Editing a minibinder against a Culex lectin

The target is a galactose-specific C-type lectin from the Culex pipiens complex.

Target sequence: MTQTWQNSRESQNANWFKAVEHCHSLGMQLVTIESKAKNDEVATFINTTESYNKYNYWIGGSDLAQKFSFKWLATGKPFEYTNWSANEPNNANNNEDCVHIVHQPQLRQFWTWNDHRCSKELDFLCENIASPVSGDSSEIKFFK

Starting binder: EEDEEEDSEEDEERNQEVLQRIIKEINEVFNSGDDEELPRLEKEFKDLNEEVLELVLIWLEIKDQDQFDVLKPVVKKLLEEKRSQ

Folding the sequences together gives this model.
């Protein structure tokens, strides 16, 4: 099955939270990148869909829940594979909790990641939600 | 005669090394919260060549952090001064 991607087709730049909401409204999720192969797929999609220039796209990672503990929103998994730009994430930036993927060859940033303030309006990438392994019915769990 | 392509690649590599050092210093200054470090950083910017200053500006635009807003005018002014020489 081909992976289905959605970027912001209109000039609908969105802060990170709005990007999450928009992907969900389509039945999708803000993209997760857990491997180099996935990063290359994202890069290829952007290259074939948009003109080759500098891009800033929100992806589905943040450390909002706990500073310096980056996780993918859609899966709850901590980052294991990473592709940070040089000197990123900025350990001392107080308001950069959200992750974007950047292509800026002049800075040697070839589809590498930066942390950024979540309120910034950027383009973003949605992906299809992977089917659950088990087909259990929806369930509400209480955690105290 | 020297190979101009190799000299250009060496200059670009040197510029990237300087850029990464300057980025590290920018982050250290604003992490410290020590306002007295800002004039030292601006003094270092004056010693940067035009190519590195252009790269710093691009980096500042990509980072787009409020704390760095004070740096963008300084870098732009220095670029104008270098280009007018």
């Amino acid at each position: 099955m081909t992976q289905t991607w959605q970027n912001s087709r209109e000039s609908q730049n969105a802060n990170w939270f709005k990007a999450v909401e928009h992907c969900h409204s389509l039945g999708m999720q803000l993209v997760t990148i857990e491997s180099k192969a996935k990063n290359d797929e994202v890069a290829t999609f952007i290259n074939t869909t948009e003109s080759y220039n500098k891009y800033n796209y929100w992806i589905g990672g943040s450390d909002l829940a706990q500073k310096f503990s980056f996780k993918w929103l859609a899966t709850g998994k901590p980052f294991e594979y990473t592709n940070w730009s040089a000197n990123e994430p900025n350990n001392a930036n107080n308001n950069e909790d959200c992750v974007h993927i950047v292509h800026q060859p002049q800075l040697r940033q070839f589809w590498t990641w930066n942390d950024h303030r979540c309120s910034k309006e950027l383009d973003f990438l949605c992906e299809n939600i992977a089917s659950p392994v088990s087909g259990d019915s929806s369930e509400i769990k209480f955690f105290k | 005669e020297e190979d101009e392509e190799e000299d250009s690649e060496e200059d670009e590599e040197r510029n990237q090394e300087v850029l990464q050092r300057i980025i590290k210093e920018i982050n250290e200054v604003f992490n410290s919260g020590d306002d007295e470090e800002l004039p030292r950083l601006e003094k270092e910017f004056k010693d940067l060549n035009e190519e590195v200053l252009e790269l710093v500006l691009i980096w500042l635009e990509i980072k787009d952090q409020d704390q760095f807003d004070v740096l963008k005018p300084v870098v732009k002014k220095l670029l104008e001064e270098k280009r007018s020489q």

Every structure and binding outcome here is computed, and none has been measured.

1. Is the I58D + Q65E variant a stronger or weaker binder than the starting design? The binder's Ile58 rests against the target's Gln104, Gln106 and Leu107, while its Gln65 touches Asn93 and hydrogen-bonds to Glu96. Prediction: neither, about on par. Asp58 only grazes the target. Glu65 finds a hydrogen bond to the target's Asn90, which may offset sitting near the like-charged Glu96. The starting design remains the current lead.

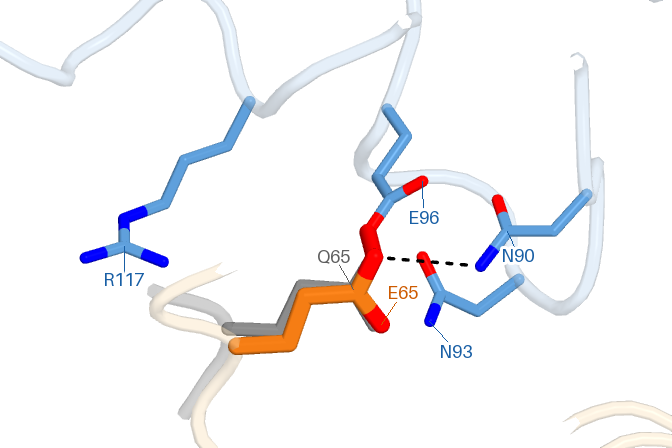
Q65E (old side chain gray, new one orange) beside the target's Asn90, Asn93, Glu96 and Arg117 (blue). Throughout, dashed lines are the polar contacts of just the one model drawn; only those that persist from model to model count as bonds in the text.

2. Would swapping the current lead for Q16N + I58V + Q65S improve our hit? Besides Ile58 and Gln65, this changes the binder's Gln16, which hydrogen-bonds to the target's Gln106 backbone and leans on Arg108. Prediction: no, a setback. Asn16 loses that bond, Val58 no longer reaches the target's Gln106, and Ser65 makes only faint contact. All three side chains are shorter, so lost reach is a plausible cause.

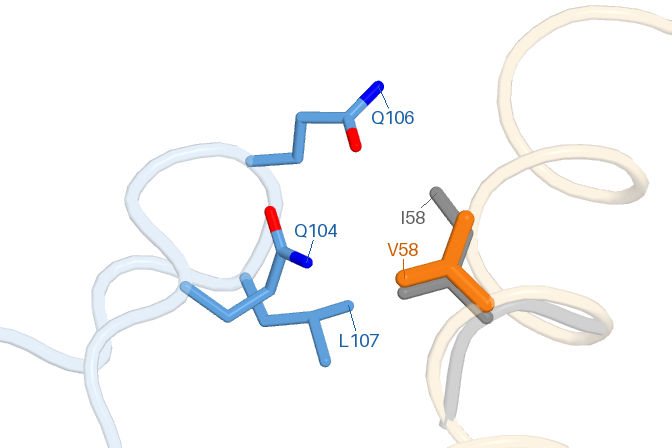
I58V with the target's Gln104, Gln106 and Leu107.

3. Say we engineer N27M + D64W into the binder: gain, loss or no real change? Its Asn27 hydrogen-bonds to the target's Asn90, and its loop residue Asp64 forms salt bridges with Arg117 and Lys120. Prediction: no real change. Met27 lies against the target's Asn90, and Trp64 just brushes His116 and Lys120. The salt bridges appear dispensable, perhaps helped by a new hydrogen bond from the binder's Lys63 to the target's Asn90.

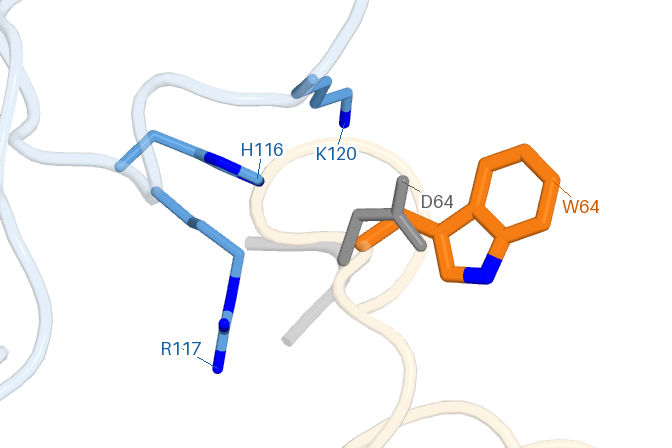
D64W with the target's His116, Arg117 and Lys120.

4. Is Q16S + K63Q stronger or weaker than the current lead? The binder's Gln16 meets the target's Gln106 and Arg108. Its Lys63, on helix 3, forms salt bridges with the target's Glu88, Glu96 and Asp115. Prediction: much weaker. The variant has no reliable placement on the target. Removing a positive charge from among three carboxylates is the likelier cause, though Ser16 may contribute.

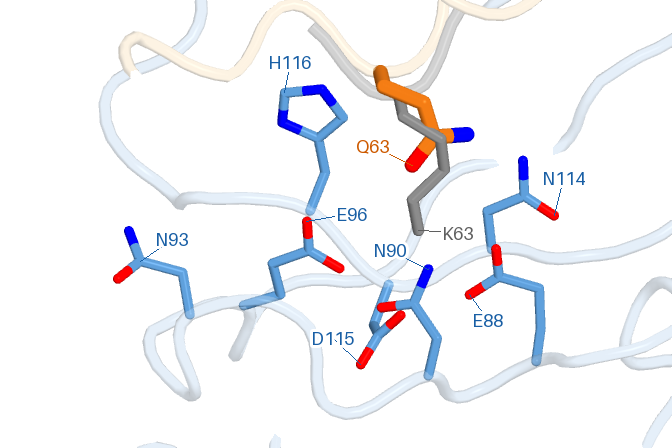
K63Q among target residues including Glu88, Glu96, Asp115 and His116.

5. Would moving to Q16Y + D66P improve our hit? The binder's Gln16 contacts the target's Gln106 backbone and Arg108, while its Asp66, at the start of helix 4, only skims Arg117. Prediction: yes, an improvement. Tyr16 gives up the hydrogen bond but lies against the target's Arg108, and Pro66 settles against Arg117. Aromatic rings pair well with arginine, and proline often suits a helix's first turn, so either could help. This becomes the current lead.

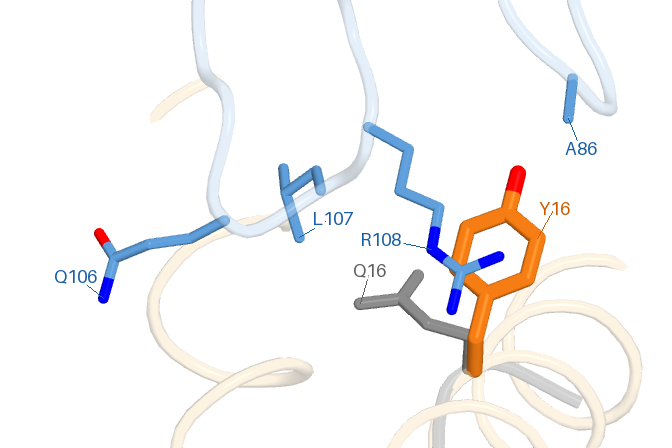
Q16Y with the target's Ala86, Gln106, Leu107 and Arg108.

6. Say we add Q20L + Q67E: gain, loss or no real change? The binder's Gln20 hydrogen-bonds to the target's Asn87 through both side chain and backbone, and its Gln67 touches Asn93. Prediction: gain. Leu20 keeps just the backbone bond, while Glu67 contacts and hydrogen-bonds to the target's Asn94. A carboxylate is a good acceptor for an asparagine-rich loop, and leucine favors helices, which may explain the result. Both edits join the current lead.

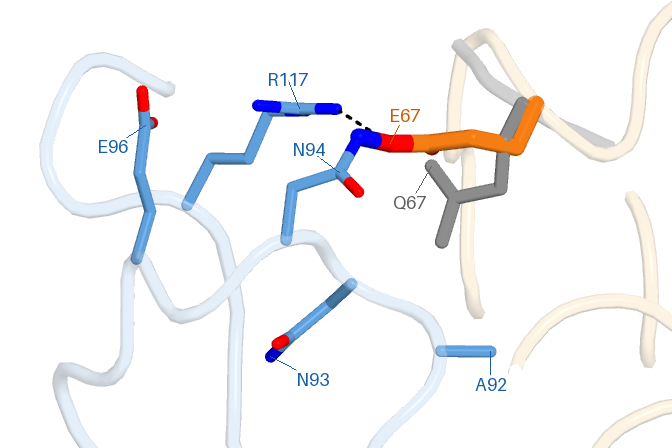
Q67E with target residues including Asn93, Asn94 and Glu96.

7. Does L20I + E67K bind more strongly or more weakly than the current lead? The binder's Leu20 has a backbone bond to the target's Asn87, and its Glu67 bonds to Asn94. Prediction: more weakly. Ile20 keeps the backbone bond, but Lys67 makes no lasting contact, and the binder's Gln65 loses a hydrogen bond to the target's Asn90. Losing the acceptor at 67 may be responsible, although isoleucine also suits a helix less well than leucine.

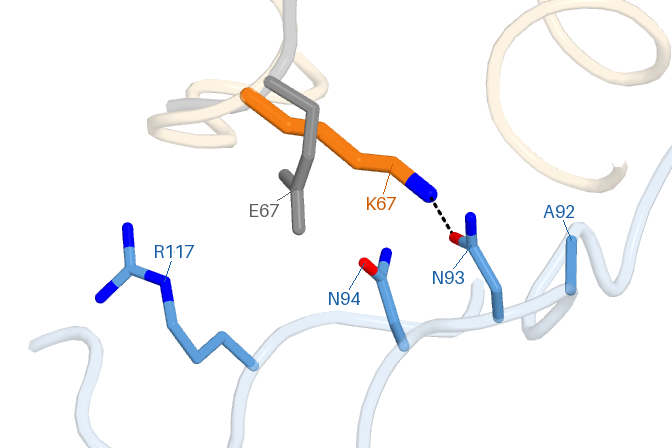
E67K with the target's Ala92, Asn93, Asn94 and Arg117.

8. Would switching to N27K + I58R + K63Y improve our hit? The binder's Asn27 bonds to the target's Asn90, its Ile58 covers Gln104, Gln106 and Leu107, and its Lys63 pairs with Glu88 and Asp115. Prediction: no, a large setback. Lys27 bridges to the target's Glu88 and Arg58 bonds to Gln106, but Tyr63 only grazes His116. Binder residues 20 and 23 also let go of the target's Asn87. A lysine elsewhere seems unable to stand in for Lys63, though the three edits cannot be separated.

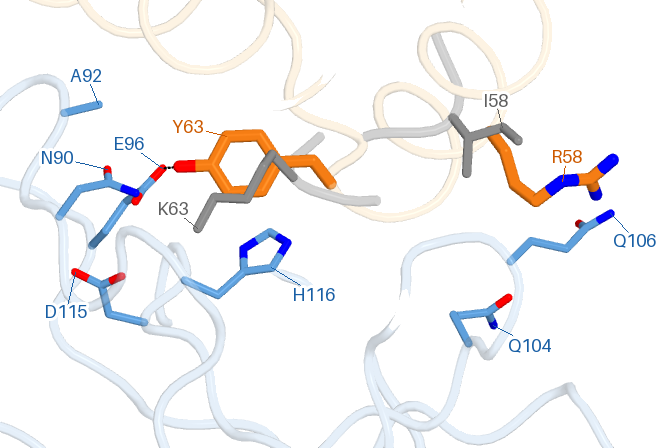
K63Y and I58R with target residues including Glu96, Gln104, Gln106, Asp115 and His116.

9. Say we introduce E13A + I58L: gain, loss or no real change? The binder's Glu13 forms a salt bridge with the target's Arg108, and its Ile58 sits against Gln104, Gln106 and Leu107. Prediction: loss. Leu58 keeps all three neighbors, whereas Ala13 hardly reaches the arginine. The missing salt bridge is the more likely explanation.

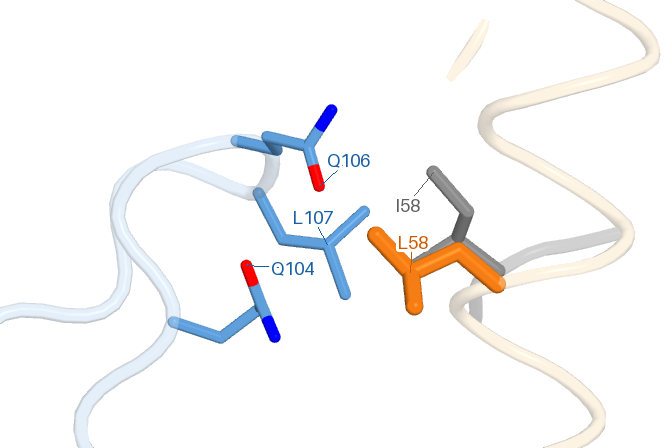
I58L with the target's Gln104, Gln106 and Leu107.

10. Is K63Q + D64M stronger or weaker than the current lead? The binder's Lys63 pairs with the target's Glu88 and Asp115 and bonds to Asn90, while its Asp64 pairs with Lys120. Prediction: much weaker. The model cannot settle on a bound position. Since design 3 tolerates losing Asp64 and design 4 fares similarly with K63Q, suspicion falls mainly on the lost lysine.

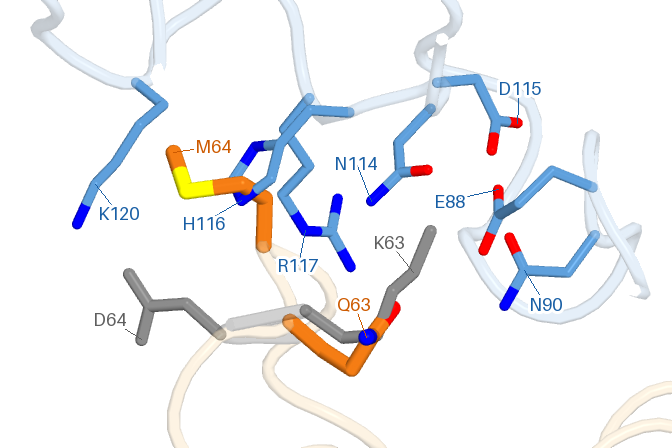
K63Q and D64M, overlaid on the current lead's pose, with target residues including Glu88, Asp115, Arg117 and Lys120.

11. Would adopting L19Y + I62L improve our hit? The binder's Leu19 only brushes the target's Leu107, and its Ile62 sits loosely near Gln104, Leu107, Gln109, Asn114 and His116. Prediction: yes, an improvement. Tyr19 now rests on the target's Leu107, and Leu62 reaches Val102 on a strand. The larger ring and the differently branched leucine probably turn loose contacts into closer hydrophobic packing. This is the new current lead.

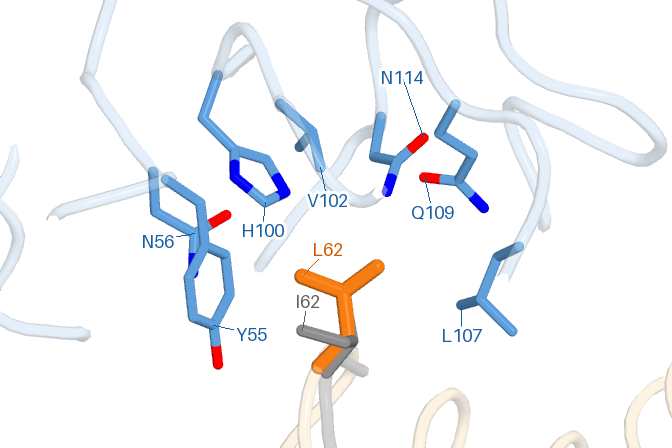
I62L with target residues including His100, Val102, Leu107 and Asn114.

12. Say we build in N27D + E36A + L55R: gain, loss or no real change? The binder's Asn27 bonds to the target's Asn90, its Glu36 has no regular partner on the target, and its Leu55 touches Leu107. Prediction: gain. Asp27 keeps its bond and Ala36 stays clear. Arg55 still lies along the target's Leu107 and adds a hydrogen bond to the Gln106 backbone, despite the positive Arg108 nearby. The binder's Glu12 also pairs with that arginine, and its Leu20 meets the target's Ala86. These additions may together account for the gain, and all three edits carry forward.

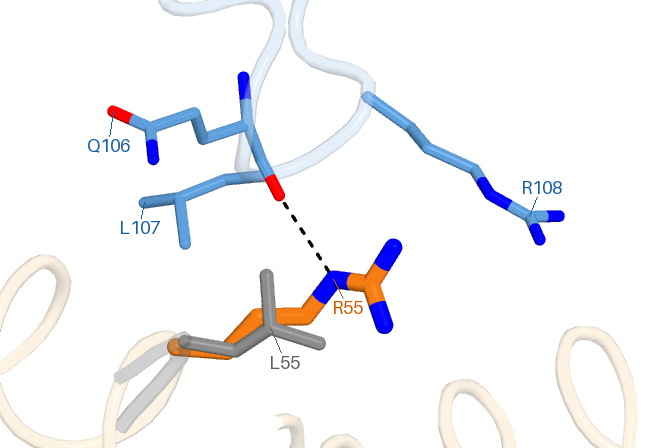
L55R with the target's Gln106, Leu107 and Arg108.

13. Is L20Q + N31K + W59D stronger or weaker than the current lead? The binder's Leu20 meets the target's Ala86 and Asn87, its Asn31 bonds to the backbone of Asn91, Asn93 and Asn94, and its Trp59 lies on Leu107. Prediction: much weaker. No trustworthy complex emerges. The starting design docks with Gln20, so that edit is a less likely cause. Replacing a large aromatic with a charge beside the target's leucine looks costlier, but is not tested alone.

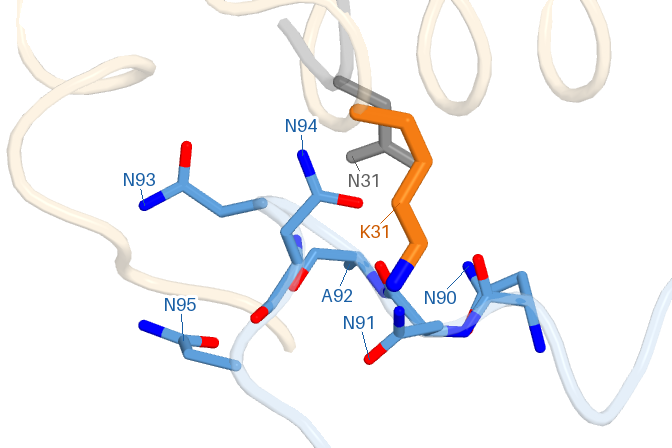
N31K, overlaid on the current lead's pose, with the target's loop from Asn90 to Asn95.

14. Would trading the current lead for N31K + S32N improve our hit? The binder's Asn31 bonds along the target's asparagine-rich loop, while its Ser32 has no consistent contact. Prediction: no, a lateral change. Lys31 bonds to the target's Asn90 backbone instead, and Asn32 stays free. The loop seems to accept either hydrogen-bond donor, which suggests N31K is not the main problem in design 13.

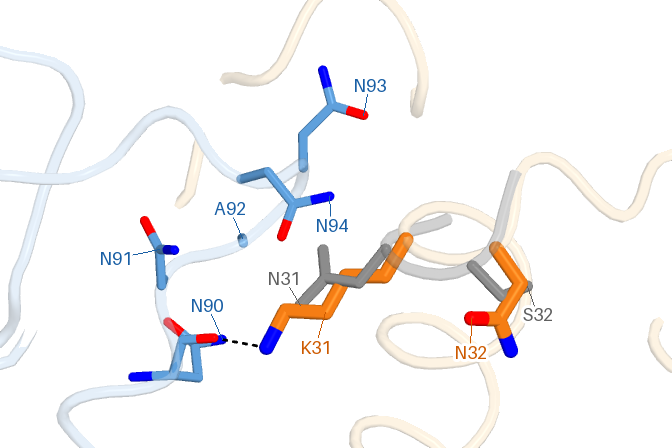
N31K and S32N with the target's Asn90 through Asn94.

15. Say we make E13Y + I23L + E54Q: gain, loss or no real change? The binder's Glu13 pairs with the target's Arg108, while its Ile23 and Glu54 only skim Asn87 and Gln106, respectively. Prediction: a large loss. Tyr13 and Gln54 make no sustained contact, Leu23 stays marginal, and binder residues 20, 27 and 31 each lose a contact. As in design 9, the Glu13 salt bridge is gone. The larger drop may reflect a shift along helix 1.

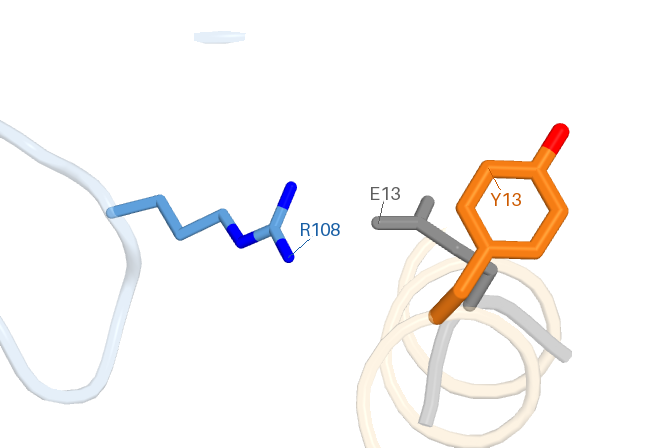
E13Y with the target's Arg108.

16. Is E6L + S8P + N31K stronger or weaker than the current lead? The binder's Glu6 and Ser8 lie outside the interface, and its Asn31 holds the target's Asn91, Asn93 and Asn94. Prediction: neither, about level. Leu6 and Pro8 remain uninvolved. Lys31 bonds to the backbone of the target's Asn90 and Asn91 and touches Ala92 and Asn94, while the binder's Asp27 releases Asn90. The exchange appears to even out.

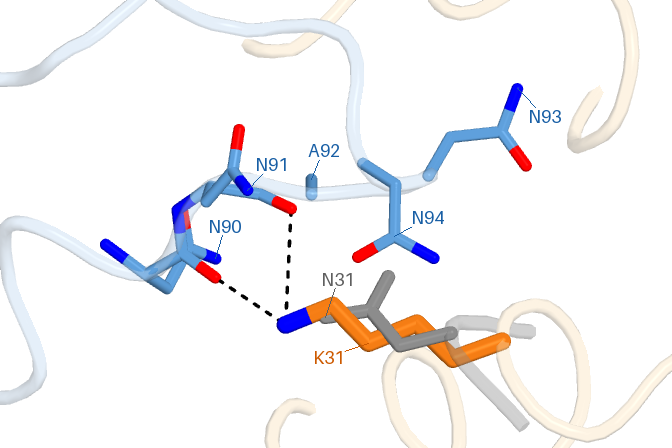
N31K with the target's Asn90, Asn91, Ala92, Asn93 and Asn94.

17. Would changing to N31K + K77R improve our hit? The binder's Asn31 grips the same target loop, and its Lys77, on helix 4, has no stable contact. Prediction: no, a sideways move. Arg77 stays off the target. Lys31 bonds to the target's Asn90 backbone and touches Asn94, while the binder's Asp27 loses its hydrogen bond. Again, one set of loop contacts seems about as good as the other.

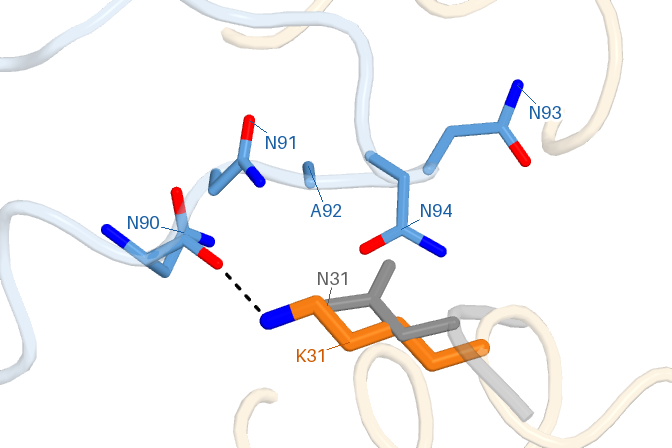
N31K beside target residues Asn90 to Asn94.

The best overall is design 12, which carries Q16Y + L19Y + Q20L + N27D + E36A + L55R + I62L + D66P + Q67E. It is predicted to bind far better than the starting design, with a confidently modelled interface.

Final binder: EEDEEEDSEEDEERNYEVYLRIIKEIDEVFNSGDDAELPRLEKEFKDLNEEVLERVLIWLELKDQPEFDVLKPVVKKLLEEKRSQ

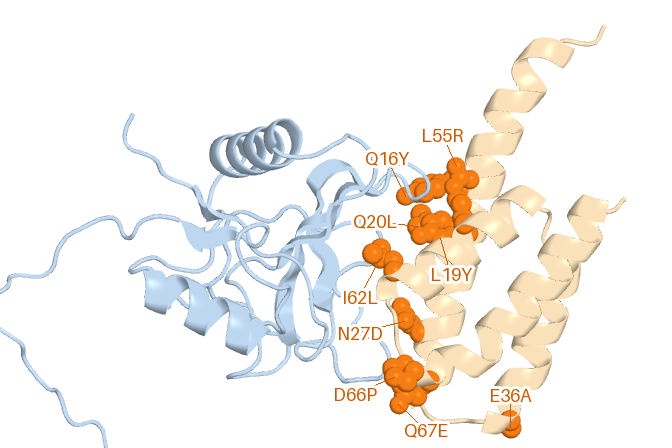
The final complex, with the target pale blue, the binder pale orange and side chains that differ from the start as orange spheres.

What does this lectin want from a binder? Above all, the predictions favor a lysine at binder position 63, facing the target's Glu88, Glu96 and Asp115. Every design replacing it falls far behind, although each carries other edits too. They also favor glutamates at 12 and 13 beside the target's Arg108, with Tyr16 against the same arginine.

Around the target's Val102 and Leu107, the favored binder offers nonpolar surface from Tyr19, Ile58, Trp59 and Leu62, while Arg55 adds a backbone hydrogen bond. Its Leu20 covers the target's Ala86. Along the target's asparagine-rich loop, the predictions favor polar partners: Asp27, Asn or Lys at 31, Gln65 and Glu67. Binder positions 58 and 64 tolerate substantial changes in at least one design each.

The predictions argue against removing Lys63 or Glu13 and, more tentatively, against aspartate at 59, lysine at 67, or shortening several contact residues at once.